User: The target is small ribosomal subunit protein bS6 from a Latescibacteria bacterium.

Target sequence: MQRIYEMVVVLDPQLEDEGREAAIGRIKDLLSARGGEVLSVEHWGVRRLAYEIRKRRQGYYILFFFRADGSTIPEFERNLNMDDAVLRHLIIVSEENPTAQEAA

Starting binder: ESLEERVARALREAVAEYRAVYEAEGSNPRERRTMLRMLYAKAKSLLREASGEPPSEYDDDELTEEERRRLLELLGGDAEEYFRAALEEAR

Computed backbone of the complex, before any changes:
């Protein structure tokens, strides 16, 4: 059963616009390969981290809303952990679609 | 190493990982509340894993008082403040 999720992704702040868009594209591809779909992408921008992650003191924060089957999330997370552009990620189930209104 | 010990270690590692992210300077209160809810959902998922249950749906549904108490015990004092703040803000 598919559900809507919220995910915060922290990207390498040294990526330029093209590198960030490429990382977003890889995330979209990972989800669609397993039957999911990114619904929206909201850029929060650069933040200073409390301590270094991979020799970075800052991160570029993006909020994703996506639809996916819950059983696919563990593998999705493993792929994010292997992506050099992704410093960290956090996921929670969402009960709302922020960009679309679903008909009842 | 027992299953419970592995889960407790993984939970402490996740909290440490999350602290760097949500304690970051520049985040506004709404952004921090979203990230705290995500940490709560992750901790709940890990607790269910220790119980031998299937993978969590990564939700922050209400836990029983006993489950909450056990979760806070596994996290230790470092994370307790953050969970209390998240629960209060989610109200």
């Amino acid at each position: 059963m598919q559900r809507i999720y919220e995910m915060v992704v922290v990207l390498d702040p040294q990526l330029e616009d093209e590198g960030r868009e490429a990382a977003i594209g890889r995330i979209k591809d990972l989800l669609s390969a397993r039957g999911g779909e990114v619904l929206s992408v909201e850029h929060w921008g650069v933040r200073r981290l409390a301590y270094e992650i991979r020799k970075r003191r800052q991160g570029y924060y993006i909020l994703f809303f996506f639809r996916a089957d819950g059983s696919t999330i563990p593998e999705f997370e493993r792929n994010l952990n292997m992506d050099d552009a992704v410093l960290r990620h956090l996921i929670i189930v969402s009960e709302e679609n922020p960009t679309a209104q679903e008909a009842a | 190493e027992s299953l419970e010990e592995r889960v407790a270690r993984a939970l402490r590692e996740a909290v440490a990982e999350y602290r760097a992210v949500y304690e970051a300077e520049g985040s506004n209160p709404r952004e921090r509340r979203t990230m705290l809810r995500m940490l709560y959902a992750k901790a709940k998922s890990l607790l269910r894993e220790a119980s031998g249950e299937p993978p969590s749906e990564y939700d922050d549904d209400e836990l029983t008082e006993e489950e909450r108490r056990r979760l806070l015990e596994l996290l230790g004092g470092d994370a307790e403040e953050y969970f209390r703040a998240a629960l209060e803000e989610a109200r």

Reply: All structures and binding effects here are computed predictions, not measurements.

User: What do the binder mutations E23V and R37T do?

Reply: Glu23 grazes target Ala50, while Arg37 forms a salt bridge with target Glu6 and rests against Ile92. The pair is predicted to be very harmful. No reliable pose emerges, so contacts cannot explain the loss.

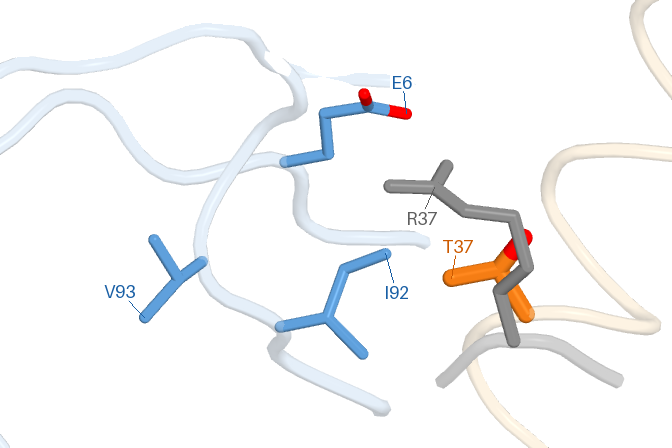
R37T near target Glu6, Ile92 and Val93, with the old side chain gray, the new one orange and target residues blue. Dashes in these pictures mark polar contacts in a single prediction; the text follows the consensus of the predictions, so the two can differ.

User: What about E17D with P29R?

Reply: Glu17 pairs with target Arg88, and Pro29 has no lasting contact. This variant is predicted to be highly beneficial and becomes the parent sequence. Asp17 keeps the salt bridge and adds a hydrogen bond to target Tyr61, while binder Arg12 and Glu13 gain contacts. The shorter acid may seat the first helix better, though Arg29 could contribute without touching the target.

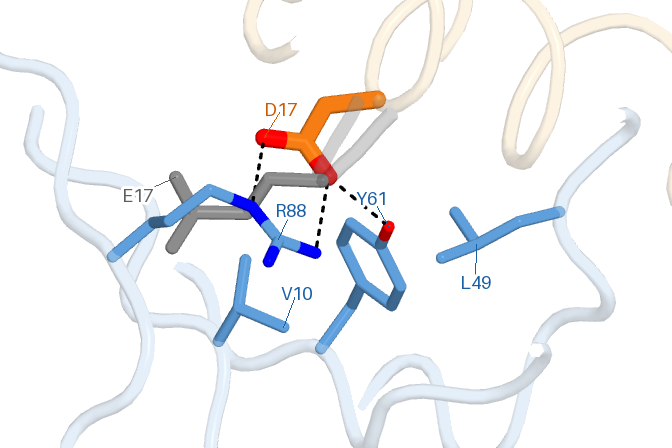
E17D near target Tyr61 and Arg88, with the old binder laid onto the new pose.

User: And E13K with Y82L?

Reply: Glu13 lies against target Ile53 and Arg88, and Tyr82 against target Ala50 and Tyr51. The mutations are predicted to destabilize the complex greatly. The pose shifts, Lys13 sits near target Arg88, and Leu82 loses contact, suggesting both charge repulsion and lost packing.

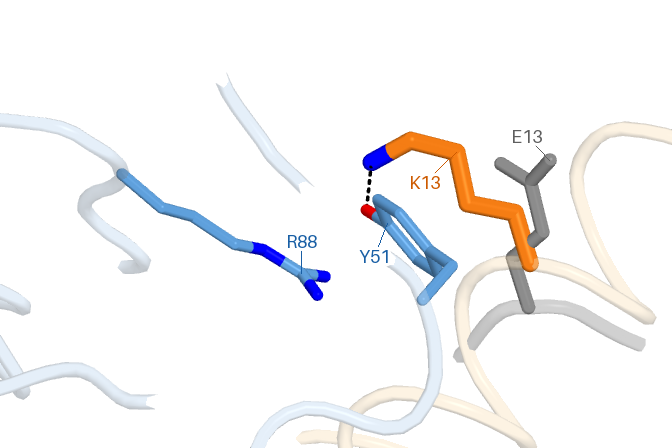
E13K with target Tyr51 and Arg88.

User: How do R30Q and R37P fare?

Reply: Arg30 pairs with target Glu42; Arg37 engages target Glu6, Ile92 and the Val93 backbone. The variant is predicted to be severely damaging. It has no dependable pose, but proline plausibly disrupts the binder's second helix.

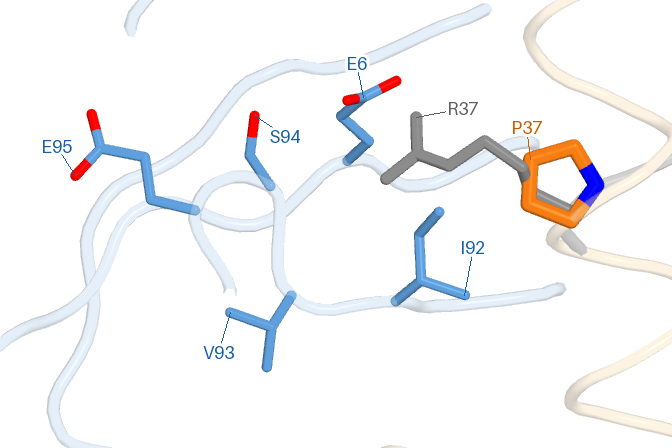
R37P beside target Glu6, Ile92 and Val93.

User: What happens with R19H and S51D?

Reply: Neither original residue touches the target steadily. The pair is predicted to be helpful, and both join the parent sequence. His19 meets target Ala50, Asp51 makes no steady contact, and binder Arg33 gains a salt bridge to target Glu95. The added contacts may explain the gain, but neither mutation is tested alone.

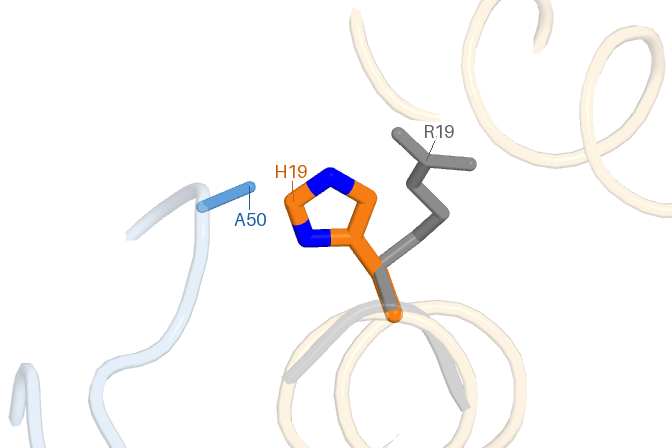
R19H beside target Ala50.

User: And M38A with E80A?

Reply: Met38 spans target Glu6, Met7, Val8, Leu90 and Ile92, while Glu80 has no stable partner. The change is predicted to be neutral, so the parent sequence stays. Ala38 retains only target Leu90, but binder Thr34 gains a hydrogen bond to target Glu6, perhaps compensating.

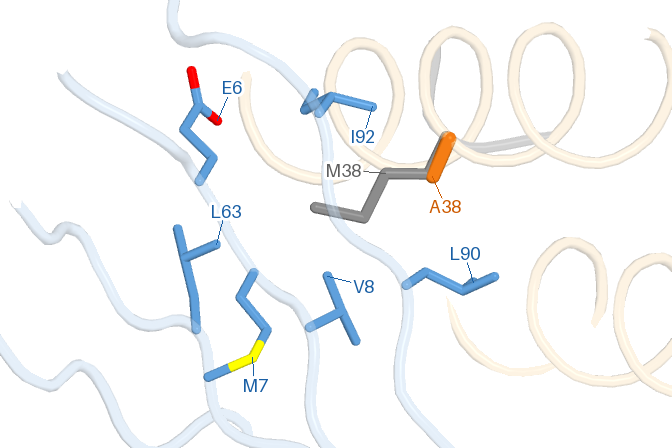
M38A among target Glu6, Val8, Leu90 and Ile92.

User: What do A16Y and A79P do?

Reply: Ala16 nestles against target Tyr51 and Ile53, with a backbone hydrogen bond to the former, which binder Ala79 also touches. This variant is predicted to be strongly deleterious. Tyr16 bonds to target Arg56 instead, and binder positions 12, 16 and 79 all lose target Tyr51. The ring may be too bulky, and proline may distort the fourth helix.

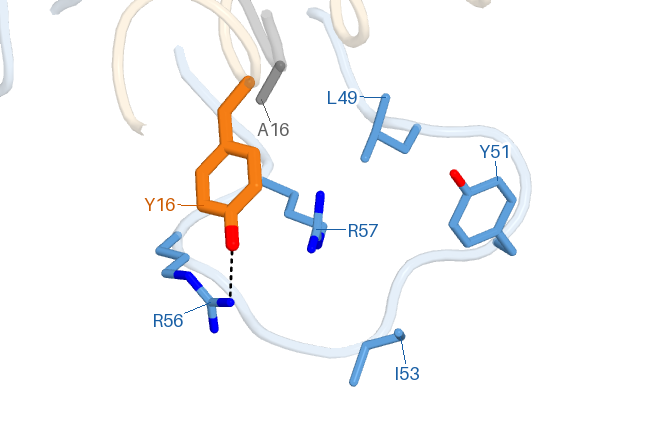
A16Y near target Tyr51, Ile53 and Arg56.

User: How about R12P, D17R and A79V?

Reply: Arg12 and Ala79 contact target Tyr51, while Asp17 holds target Tyr61 and Arg88. Together the mutations are predicted to be very harmful. No trustworthy pose results; a helical proline and a positive charge facing target Arg88 are plausible causes.

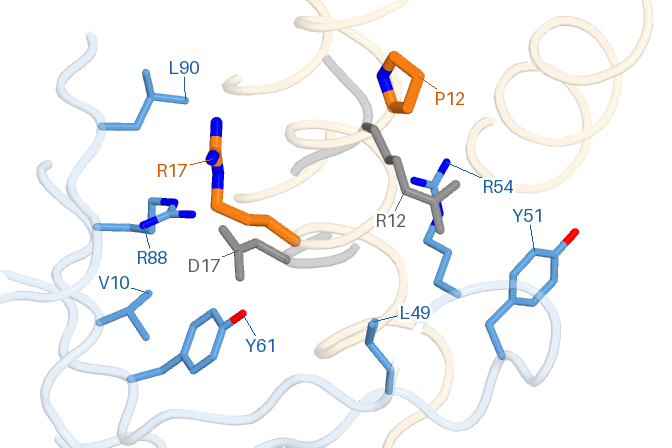
D17R and R12P with target Tyr51, Tyr61 and Arg88.

User: And D17W, E31V and E57D?

Reply: Asp17 links target Tyr61 and Arg88. Glu31 touches target Trp44 and pairs with Arg47, though near the like-charged Glu42, and Glu57 brushes target Val93. The variant is predicted to destabilize the complex substantially. Trp17 packs broadly, reaching target Val10 and Leu49, and Val31 keeps target Trp44, but packing apparently cannot replace their salt bridges.

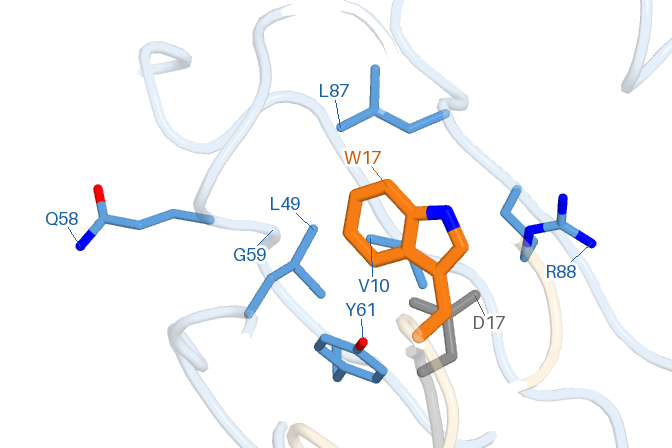
D17W among target Val10, Leu49, Tyr61 and Arg88.

User: What about E13V with Y82F?

Reply: Glu13 touches target Ile53 and Arg88 and now pairs with Arg54; Tyr82 covers target Ala50 and Tyr51. The combination is predicted to be harmful. Phe82 preserves its packing, whereas Val13 keeps only target Ile53, making the lost acid the likelier cause.

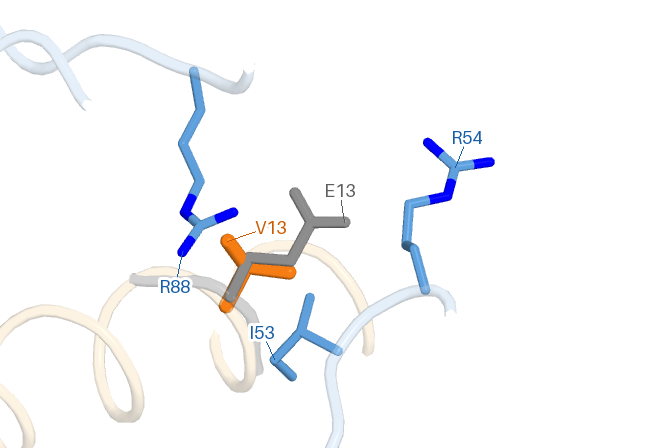
E13V near target Ile53, Arg54 and Arg88.

User: What follows from R12W, D17Q and H19F?

Reply: Arg12 contacts target Tyr51, Asp17 target Tyr61 and Arg88, and His19 target Ala50. This set is predicted to be highly damaging. Neither new aromatic residue finds a steady partner, and binder Glu13 loses contacts. Gln17 keeps the hydrogen bond without the salt bridge, so charge may matter here.

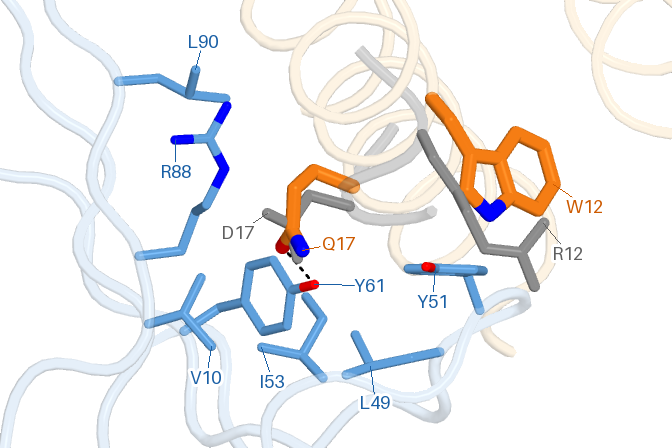
D17Q and R12W with target Tyr51, Tyr61 and Arg88.

User: And R12F with R37F?

Reply: Arg12 has a backbone hydrogen bond with target Tyr51, and Arg37 engages target Glu6, Ile92 and Val93. The pair is predicted to be deleterious. Phe12 still leans on target Tyr51, and Phe37 only skims target Ile92. Losing the polar links probably accounts for the cost.

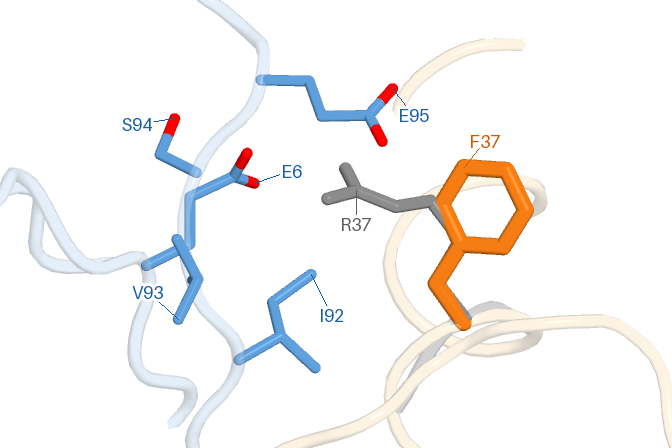
R37F beside target Glu6, Ile92 and Val93.

User: How do E13W and M38I fare?

Reply: Glu13 meets target Ile53, Arg54 and Arg88, while Met38 lies across the target's sheet. The variant is predicted to destabilize the complex. Trp13 touches target Ile53 and Arg54 without a salt bridge, and Ile38 keeps target Val8, Leu90 and Ile92. The missing charge may contribute, as may binder Tyr58 losing its hydrogen bond to target Glu77.

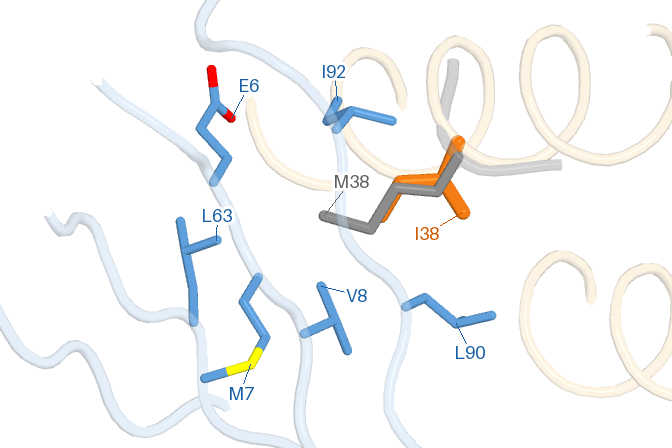
M38I among target Val8, Leu90 and Ile92.

User: What about D17I and Y82W?

Reply: Asp17 bonds with target Tyr61 and Arg88, and Tyr82 rests on target Ala50 and Tyr51. These mutations are predicted to be strongly deleterious. Trp82 keeps both partners, and Ile17 adds target Leu90 but cannot form a salt bridge, again suggesting that this site prefers an acid.

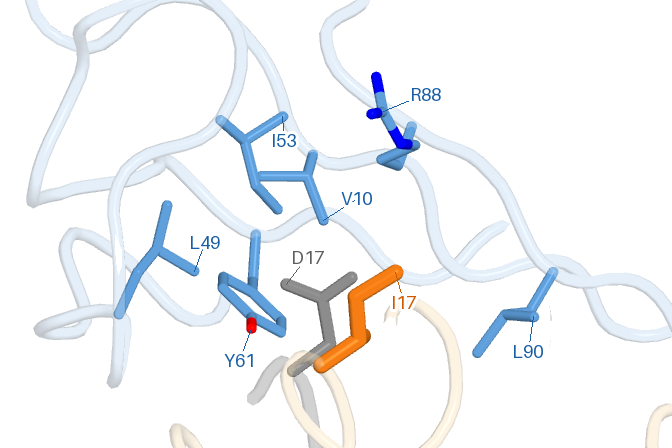
D17I near target Tyr61, Arg88 and Leu90.

User: And V21I, M38A and Y40F?

Reply: Val21 touches target Trp44 and Tyr61, Met38 covers the target's sheet, and Tyr40 has no steady contact. The variant is predicted to be advantageous and becomes the parent sequence. Ile21 additionally reaches target Arg47, Ala38 touches target Leu90 and Ile92, and Phe40 remains unengaged. Target Glu6 trades its salt bridge with binder Arg37 for a hydrogen bond with binder Thr34. Since M38A appears neutral alongside E80A, the larger Ile21 may be responsible, though it is not isolated.

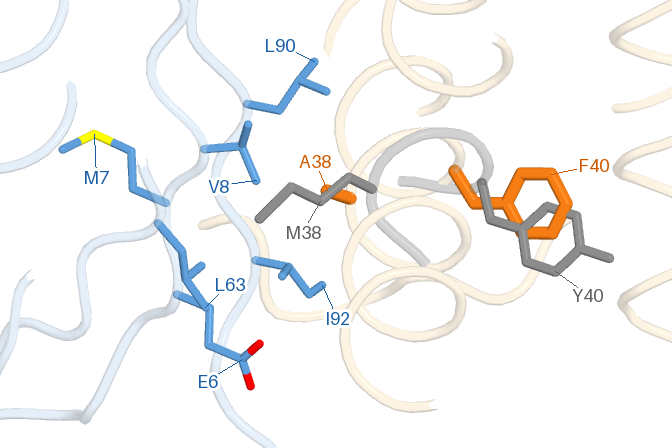
M38A and Y40F with target Glu6, Val8, Leu90 and Ile92.

User: What do A20V, R37D and P55D do?

Reply: Ala20 touches target Leu49, Arg37 target Ile92, Glu95 and the Val93 backbone, and Pro55 target Pro74. The combination is predicted to be very damaging. Val20 adds target Arg47, Arg48 and Tyr61, but Asp37 hardly reaches target Ile92 and Asp55 disengages. An acid at position 37 probably suits the nearby target glutamates poorly.

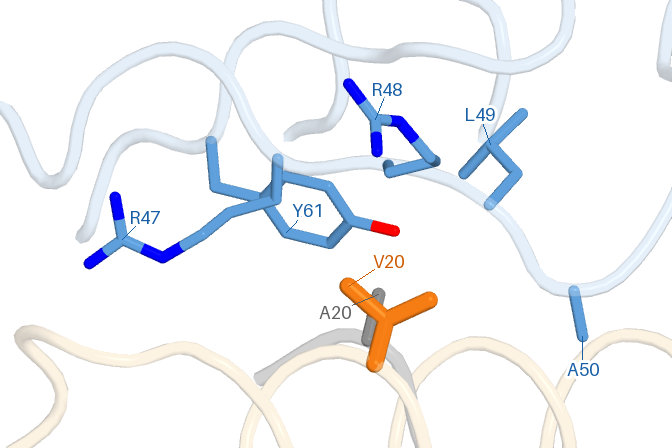
A20V among target Arg47, Arg48, Leu49 and Tyr61.

User: How about E13P, A20G and R37K?

Reply: Glu13 pairs with target Arg54, Ala20 meets target Leu49, and Arg37 bonds to the target's Val93 backbone. This variant is predicted to be severely harmful. Pro13 loses the salt bridge, Gly20 only grazes target Arg48, and Lys37 pairs with target Glu95 but lacks the backbone bond. Proline and glycine may also weaken the first helix.

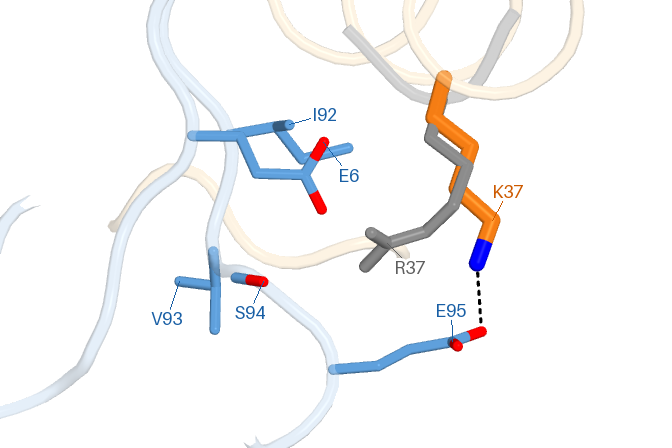
R37K beside target Ile92, Val93 and Glu95.

User: Which design comes out best overall?

Reply: It carries E17D, R19H, V21I, P29R, M38A, Y40F and S51D, which together are predicted to stabilize the complex greatly relative to the start.

Final binder: ESLEERVARALREAVADYHAIYEAEGSNRRERRTMLRALFAKAKSLLREADGEPPSEYDDDELTEEERRRLLELLGGDAEEYFRAALEEAR

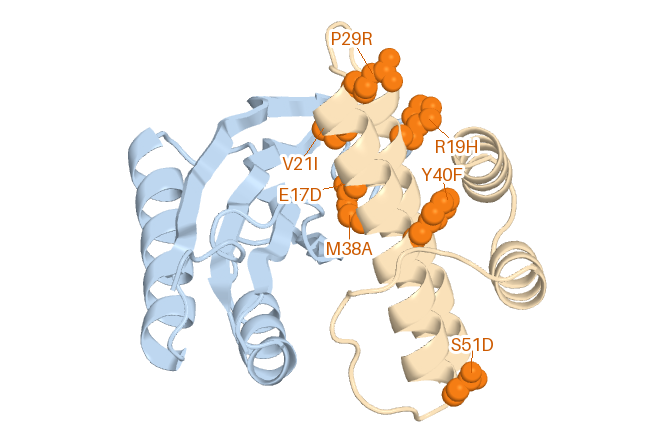
The final complex, with the target pale blue, the binder pale orange and side chains that differ from the start as orange spheres.

User: What does this target want from a binder?

Reply: The predictions favor acids on the first helix: a short Asp17 for target Tyr61 and Arg88, and Glu13 for target Arg54. Small Ala16 and Ala20 fit against target Tyr51 and Leu49, respectively, while hydrophobic Ile21 meets target Trp44, Arg47 and Tyr61. Binder Arg12, Ala79 and an aromatic residue at 82 surround target Tyr51.

On the second helix, they favor Arg37, which reaches the target's Val93 backbone, while alanine suffices at 38. Binder Met35 packs against the target's sheet and Tyr58 bonds with target Glu77 and Val93, though neither is varied.

The predictions disfavor removing the acids at 13 and 17, replacing Arg37, adding bulk at 16, and placing proline within helices. Because every variant combines mutations, these preferences for individual positions remain inferences.